# Side-chain swaps in a nanobody against a beta-barrel protein

The target is an outer membrane beta-barrel protein from Thaumasiovibrio subtropicus: MTLFSAVNAAEHSHEHQHEYQPEYKHRIGLGKSSSEIDGHDYGDGFKFTYGYDFNQIFGFFVSAEKNDDISVSDSTGSWESDGTTWKLGTDIGYTFEFDKLSVKPYGAVGFFSYDETGEICLHSRYGYGCIPTEYDDSGVYYGLGLRLNYDRVYIEVQKDFLEVENYDLDQLSFSLGYRF

The starting nanobody, numbered sequentially along its chain: EVQLVESGGGLVQPGGSLRLSCAASGRIFFVYILAWFRQAPGQEREFVAGISWSGDNELYADSVRGRFTNSRDNSKNTLYLQMNSLRAEDTAVYYCAAFGQDPNDEDWPGQLQKYWGQGTLVTVSS

Predicted structure:
Amino acid sequence: MTLFSAVNAAEHSHEHQHEYQPEYKHRIGLGKSSSEIDGHDYGDGFKFTYGYDFNQIFGFFVSAEKNDDISVSDSTGSWESDGTTWKLGTDIGYTFEFDKLSVKPYGAVGFFSYDETGEICLHSRYGYGCIPTEYDDSGVYYGLGLRLNYDRVYIEVQKDFLEVENYDLDQLSFSLGYRF
Amino acid sequence: EVQLVESGGGLVQPGGSLRLSCAASGRIFFVYILAWFRQAPGQEREFVAGISWSGDNELYADSVRGRFTNSRDNSKNTLYLQMNSLRAEDTAVYYCAAFGQDPNDEDWPGQLQKYWGQGTLVTVSS
């Protein structure tokens, strides 16, 4: 009954008025992100998103995520790094509308560009020095998400599955945003 | 899990040249730097040369600067050390090393992981 009831509720919400939806097509959001490499914590950071909703099903987005680094050192050396992930993609799902509230469970597919920069310093009895390091990759990714909209405000959770240099990079984000 | 195998060592006269190779095999995790170290009898290991994984950044010990050249072949996961103008004080066992991170280590990311080869002997003598 739940699927049938949801369909009936959508049909009774003046579908012809909503055929020109969404009322607000643009969205901008900020959030926290968390990354894992092969199931192990890699770092936390923040996420910025711009999105455009074409209709009830298809949306477009671009986002940037920056992960916090952990600086560590031991008797032989130290290292630190940070990473930035750019994403460009489409969120495909169905927007269920309930008056001023709407809910979109969606899948996402797109392209990512991951860039990690850092520095490793080597310590020895004869001195030491530091070498800048770089680590980057790009490719396609997929994700799953849920967006809850209330009027001009939305919250969103999204989990993305990337492969970077043969490692599984999973990124989970929670965002708060504004539609206009 | 990464394995490093050095080759190319041997006996050479002062002023001569050798090229060392280090082949990396196995699963390569986050390797940030490939480097050469050496150890003479009765001495501690000392840094010789290092190169970033991308190949863009290099560091040399002062004692070998201008004489040794570090390089790598990305397609073969091989590190090279071209040693020119060799001197008797360059006599040592030369070790290839990789410095990085292993996502499967229980202390991730709390430690810098270091992987060493078996070493190759270079003797510079008349």
């Amino acid at each position: 009954m739940t699927l049938f009831s949801a369909v009936n509720a959508a049909e009774h919400s003046h579908e012809h008025q909503h055929e020109y939806q969404p009322e607000y097509k643009h969205r901008i959001g900020l959030g926290k992100s968390s990354s894992e490499i092969d199931g192990h914590d890699y770092g936390d950071g923040f996420k910025f998103t711009y999105g455009y909703d074409f209709n009830q099903i298809f949306g477009f987005f671009v986002s940037a995520e920056k992960n916090d680094d952990i600086s560590v050192s031991d008797s032989t050396g130290s290292w630190e790094s940070d990473g930035t992930t750019w994403k460009l993609g489409t969120d495909i799902g169905y927007t269920f509308e309930f008056d001023k509230l709407s809910v979109k469970p969606y899948g996402a597919v797109g392209f990512f560009s991951y860039d990690e920069t850092g520095e490793i310093c080597l310590h020895s009895r004869y001195g030491y020095g530091c070498i800048p390091t770089e680590y980057d990759d790009s490719g396609v990714y997929y994700g799953l998400g849920l967006r809850l909209n209330y009027d001009r405000v939305y919250i969103e959770v999204q989990k993305d599955f990337l492969e970077v240099e043969n490692y599984d990079l999973d990124q989970l984000s929670f965002s708060l945003g504004y539609r206009f | 899990e990464v394995q490093l195998v050095e080759s190319g060592g041997g006996l050479v006269q002062p002023g001569g040249s050798l090229r060392l190779s280090c082949a990396a095999s196995g699963r390569i995790f986050f390797v940030y730097i490939l480097a050469w170290f050496r150890q003479a009898p009765g001495q501690e290991r000392e840094f010789v040369a290092g190169i970033s994984w991308s190949g863009d950044n290099e560091l040399y010990a002062d004692s070998v600067r201008g004489r040794f050249t570090n390089s790598r072949d990305n397609s073969k996961n091989t590190l090279y050390l071209q040693m020119n103008s060799l001197r008797a004080e360059d006599t040592a066992v030369y070790y290839c090393a990789a410095f990085g991170q292993d996502p499967n280590d229980e202390d991730w990311p709390g430690q810098l992981q270091k992987y060493w080869g078996q070493g190759t002997l270079v003797t510079v003598s008349s």

All structures and binding effects here are computed, not measured.

## S54Y/Q101K

What's the predicted binding outcome of S54Y/Q101K? An improvement, making this variant the running best.

In CDR2, Tyr54 rests against the target's Glu134 and Tyr135, where serine had no stable contact. In CDR3, Lys101 keeps glutamine's contact with target Trp79, hydrogen-bonds to Tyr42 and forms a salt bridge with Glu116. Either swap could be responsible.

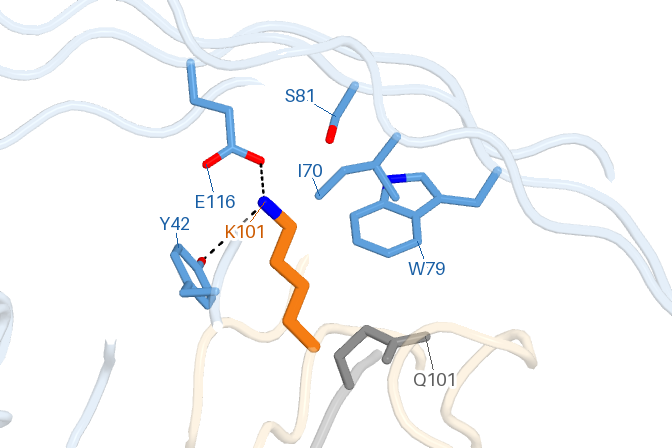
Q101K beside Tyr42, Trp79 and Glu116, with the old side chain gray, the new one orange and target residues blue. In every panel, a dashed line is a polar contact in that particular model; a bond that most other predictions lack is treated as absent in the text.

## L59W

Does predicted binding rise after L59W? No, it falls.

Leu59 in CDR2 lies against the target's Gly129. Tryptophan yields no reliable pose, perhaps because its rings need more room. Leucine stays.

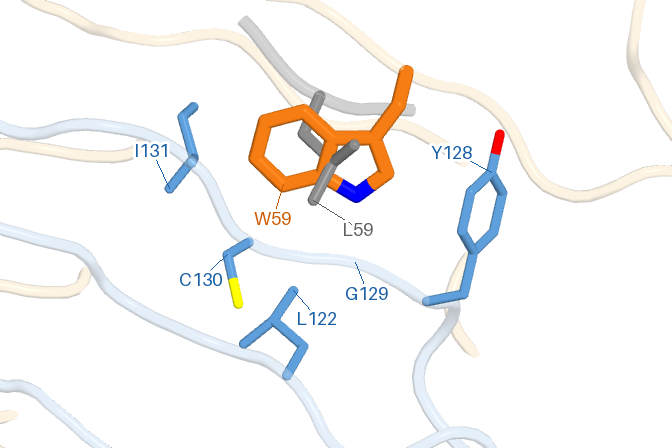
L59W near the target's Gly129, Cys130 and Ile131.

## N104R

How does N104R affect modelled binding strength? It is essentially unaffected.

In CDR3, arginine preserves asparagine's contact with the target's His40 but loses the hydrogen bond, which therefore seems dispensable. The swap is dropped.

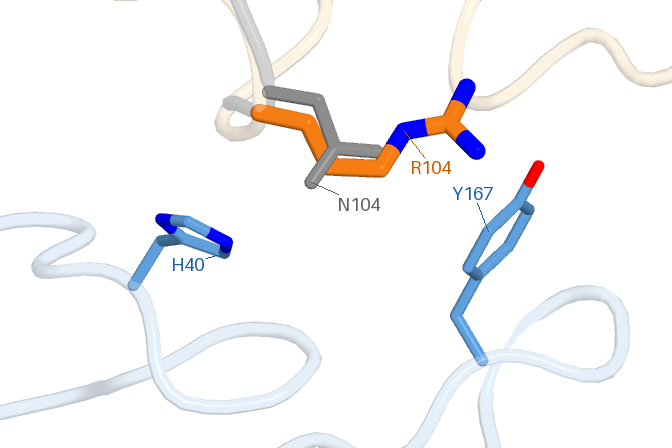
N104R with the target's His40 and Tyr167.

## I28V/L112Q/K114N

What's the expected outcome of I28V/L112Q/K114N? A large reduction in binding, so none is kept.

CDR1's Ile28 has a backbone hydrogen bond to target Tyr167. In CDR3, Leu112 covers the target's Gly77 and Trp79, while Lys114 pairs with Asp74 and hydrogen-bonds to Thr76. The variant has no dependable pose. Losing a hydrophobic side chain and a charge plausibly hurts, but no swap is isolated.

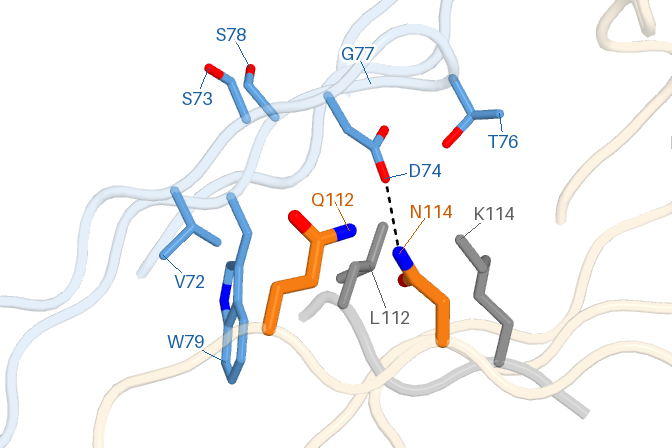
L112Q/K114N beside the target's Asp74, Thr76 and Trp79.

## G50D/F99L

Is binding predicted to rise after G50D/F99L? No, it falls steeply, and both are discarded.

Gly50 in CDR2 grazes the target's Ile131, and Phe99 in CDR3 meets its Leu122. The variant cannot be placed with confidence. Adding charge or removing a ring could each disturb this hydrophobic patch.

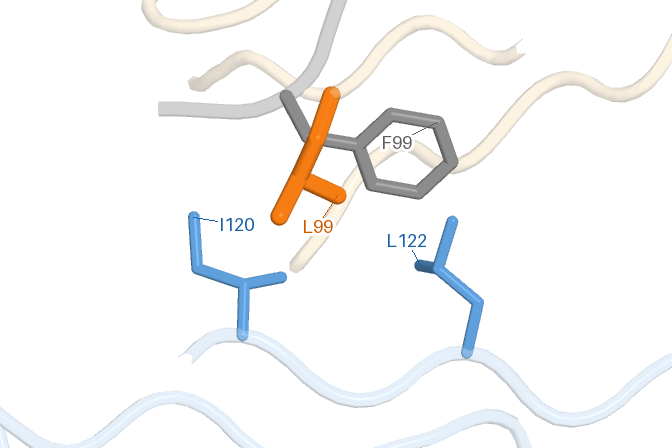
F99L near the target's Ile120 and Leu122.

## P103I

What impact does P103I have on computed binding strength? Practically none.

CDR3's Pro103 touches the target's Ile37 and Tyr42, whereas isoleucine touches His40. The framework gains contacts with target Arg125 while the binder's Ile28 and Tyr54 lose some, possibly an even trade. Proline remains.

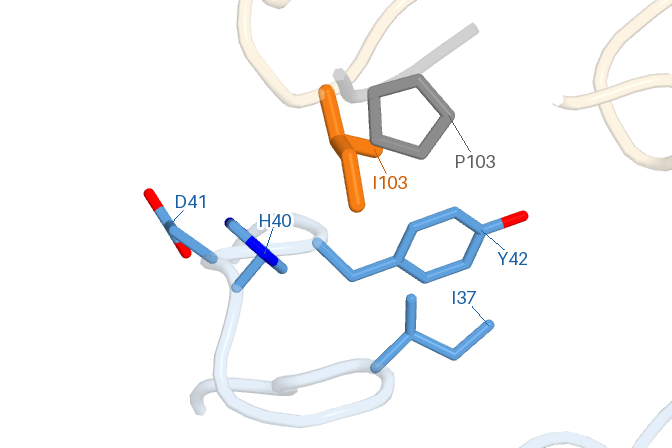
P103I among the target's Ile37, His40 and Tyr42.

## N57Y

What's the modelled binding outcome of N57Y? No meaningful shift.

Asn57 in CDR2 contacts the target's Ile131 and Pro132. Tyrosine reaches only Pro132, so its ring apparently finds no extra surface. Asparagine stays.

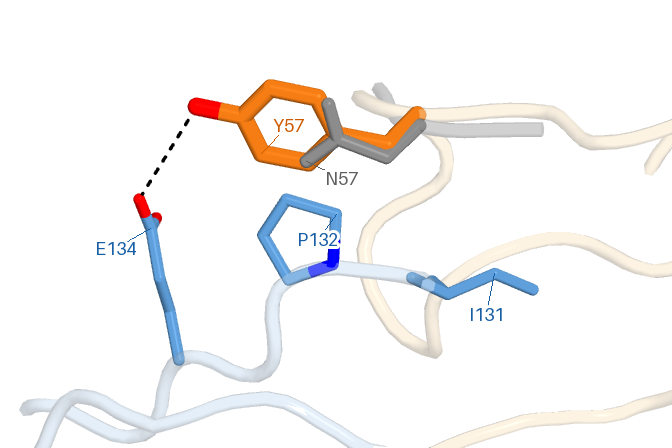
N57Y beside the target's Ile131 and Pro132.

## K101R

Should we expect binding to rise after K101R? No, the prediction stays flat.

Arginine reproduces lysine's contacts with the target's Tyr42, Trp79 and Glu116, suggesting that either long, positive side chain fits. The running best keeps lysine.

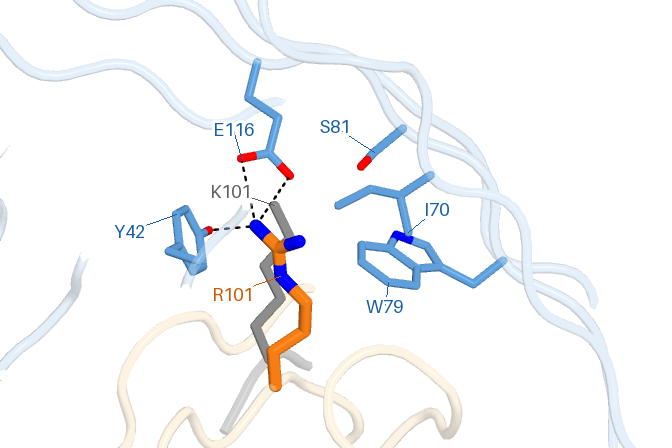
K101R with the target's Tyr42, Trp79 and Glu116.

## Y32R/I33V/W108Y

How does Y32R/I33V/W108Y affect predicted binding strength? It increases, and the variant becomes the running best.

In CDR1, Arg32 retains tyrosine's contacts with the target's Trp79, Thr133 and Tyr135, and turns a hydrogen bond to Glu116 into a salt bridge. Val33 still meets target Ile120 and Ile131 but lets go of Thr133. In CDR3, Tyr108 gives up tryptophan's contacts with target Asp41, Tyr42 and Trp79. The charge pair is a plausible, unproven source of the gain.

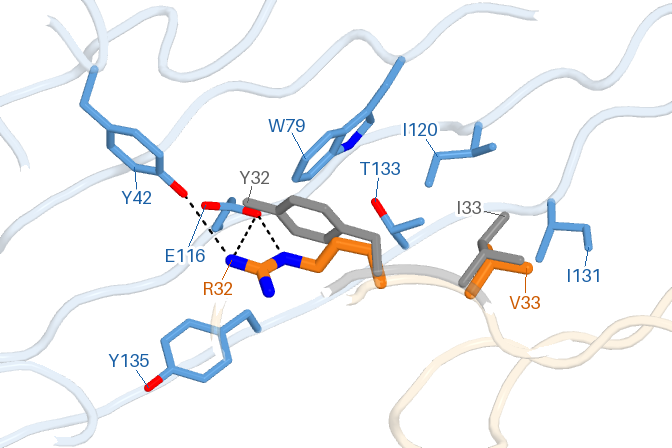
Y32R/I33V near the target's Trp79, Glu116, Ile120 and Ile131.

## R32K/N57I

What's the computed outcome of R32K/N57I? A large reduction in binding, so neither is kept.

Lys32 still pairs with the target's Glu116, but trades Trp79 and Tyr135 for Ile120. Ile57 adds contact with target Ile131 but cannot make asparagine's hydrogen bond to the Pro132 backbone. The binder's Tyr54 also disengages. The salt bridge alone seems insufficient, and arginine's flat tip may suit the aromatic neighbors better.

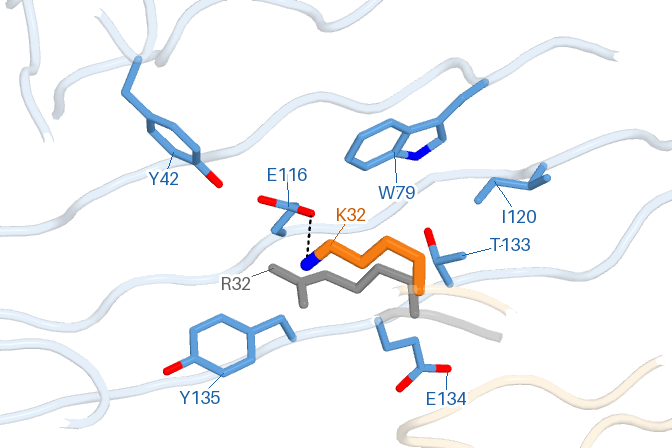
R32K among the target's Trp79, Glu116 and Tyr135.

## Y54R/N104D

Does modelled binding rise after Y54R/N104D? No, it stays level.

Arg54 keeps the target's Tyr135 but loses Glu134, while Asp104 holds its His40 just as asparagine does. Both positions look tolerant, though the effects could cancel. Neither swap is adopted.

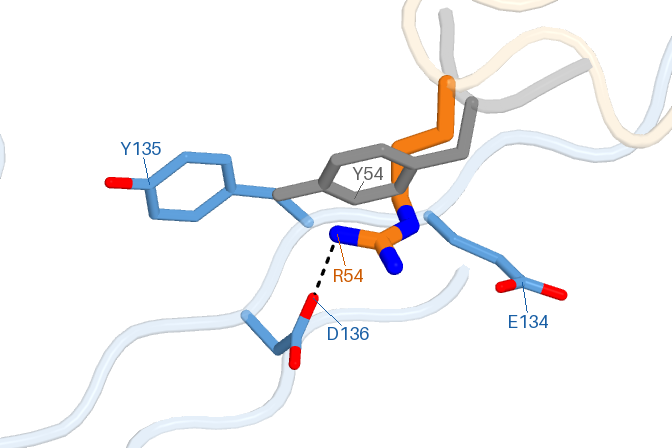
Y54R beside the target's Glu134, Tyr135 and Asp136.

## G100A

What does G100A do to predicted binding strength? It increases greatly, giving a new running best.

Like glycine, this CDR3 alanine only brushes the target's Trp79, so direct contact doesn't explain the gain. The binder's Phe37 and Phe99 now reach target Thr76, and Lys101 hydrogen-bonds to Ser81. Alanine restricts backbone motion and may steady the loop. Asn57 loses its hydrogen bond, which evidently isn't essential.

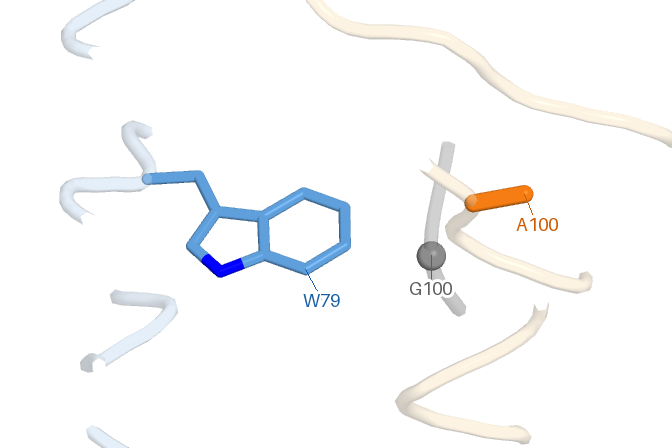
G100A next to the target's Trp79.

## R32Y/G110Y

What's the predicted binding outcome of R32Y/G110Y? A large reduction, leaving the running best unchanged.

Tyr32 reduces the salt bridge with target Glu116 to a hydrogen bond and loses Trp79 and Tyr135. In CDR3, Gly110 skims target Val72, whereas Tyr110 reaches Ile37, Asp38, His40, Tyr42 and Tyr167. The pose shifts, so these new contacts may come at the expense of the original fit.

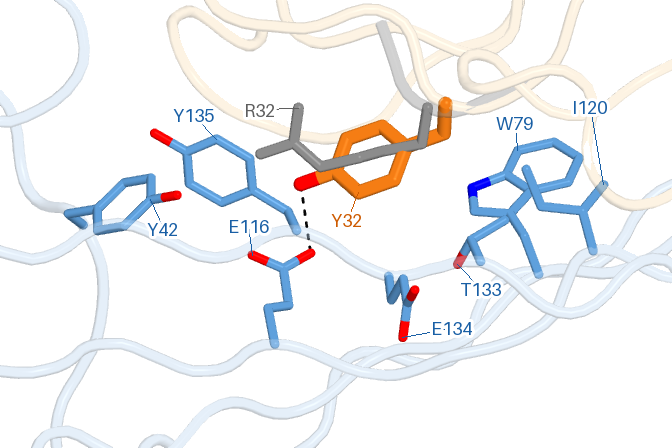
R32Y among the target's Trp79, Glu116 and Tyr135.

## F99G/K101R

Does computed binding rise after F99G/K101R? No, it falls, and both are dropped.

Glycine gives up Phe99's contacts with the target's Thr76, Ile120 and Leu122. Arg101 keeps the salt bridge to target Glu116 but loses lysine's links to Asp69 and Ser81. K101R alone was neutral in an earlier design, which points tentatively to the missing ring.

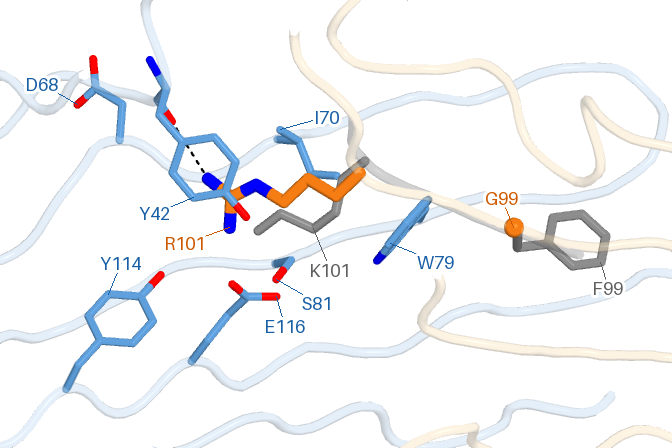
F99G/K101R near the target's Tyr42, Trp79 and Glu116.

## P103I

What impact does P103I have on predicted binding strength in the current design? It decreases sharply, so proline stays.

Isoleucine keeps proline's contacts with target His40 and Tyr42, adding Ile37 and a backbone hydrogen bond to His40. Yet the binder's Phe37 and Phe99 lose target Thr76, contacts that arrived with Ala100. This swap was neutral earlier, so the loop may now depend on proline's rigidity.

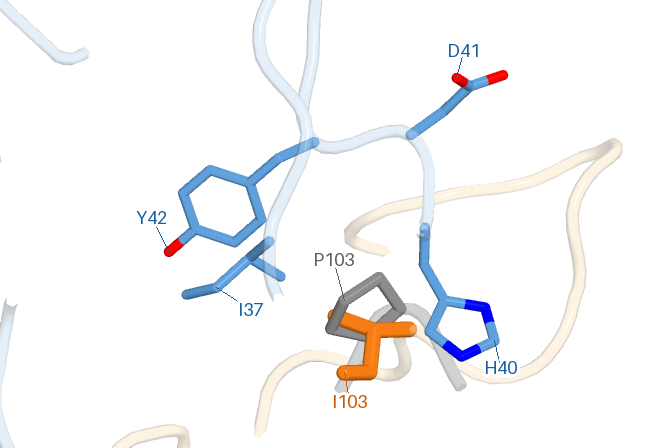
P103I beside the target's Ile37, His40 and Tyr42.

## F30T/Y54R/P103Y

What's the expected outcome of F30T/Y54R/P103Y? A reduction in binding, and none is kept.

CDR1's Phe30 nestles among the target's Ile37, Tyr42 and Tyr167, while threonine scarcely reaches Tyr42. Arg54 exchanges target Tyr135 for Glu134 and a salt bridge to Asp136. Tyr103 leaves target His40 to lie along Asp41, Tyr42 and Gly43. Losing either phenylalanine or proline could outweigh the new charge pair.

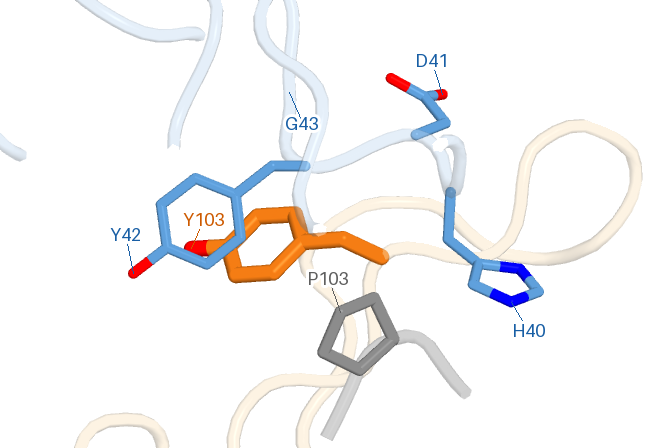
P103Y along the target's His40, Asp41, Tyr42 and Gly43.

## The final design

The best design carries Y32R/I33V/S54Y/G100A/Q101K/W108Y and is predicted to bind far better than the start: EVQLVESGGGLVQPGGSLRLSCAASGRIFFVRVLAWFRQAPGQEREFVAGISWYGDNELYADSVRGRFTNSRDNSKNTLYLQMNSLRAEDTAVYYCAAFAKDPNDEDYPGQLQKYWGQGTLVTVSS

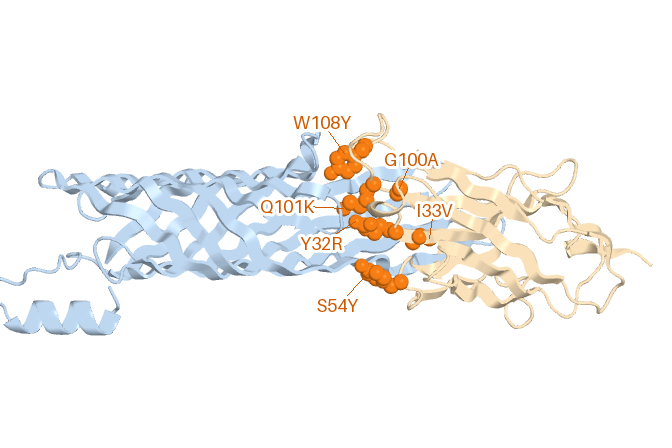
The final complex, with the target pale blue, the binder pale orange and changed side chains as orange spheres.

## What the target wants

The predictions favor long, positive side chains at binder positions 32 and 101, reaching the target's Glu116 while lying against Trp79. Arginine looks preferable at 32, and Lys114 adds a charge pair with target Asp74.

Around these, the models favor hydrophobic cover. The binder's Phe29 and Phe30 meet the target's Tyr167, Val33 and Leu59 meet Ile131, Phe99 meets Ile120 and Leu122, and Leu112 meets Trp79. Alanine at binder position 100 gives the clearest single-swap gain and is best paired with Pro103. Positions 54, 57 and 104 appear more forgiving.

The predictions argue against tryptophan at 59. Less certainly, since these swaps came in groups, they disfavor charge at 50, bulk at 110, smaller side chains at 30 or 99, and polar, uncharged replacements at 112 and 114.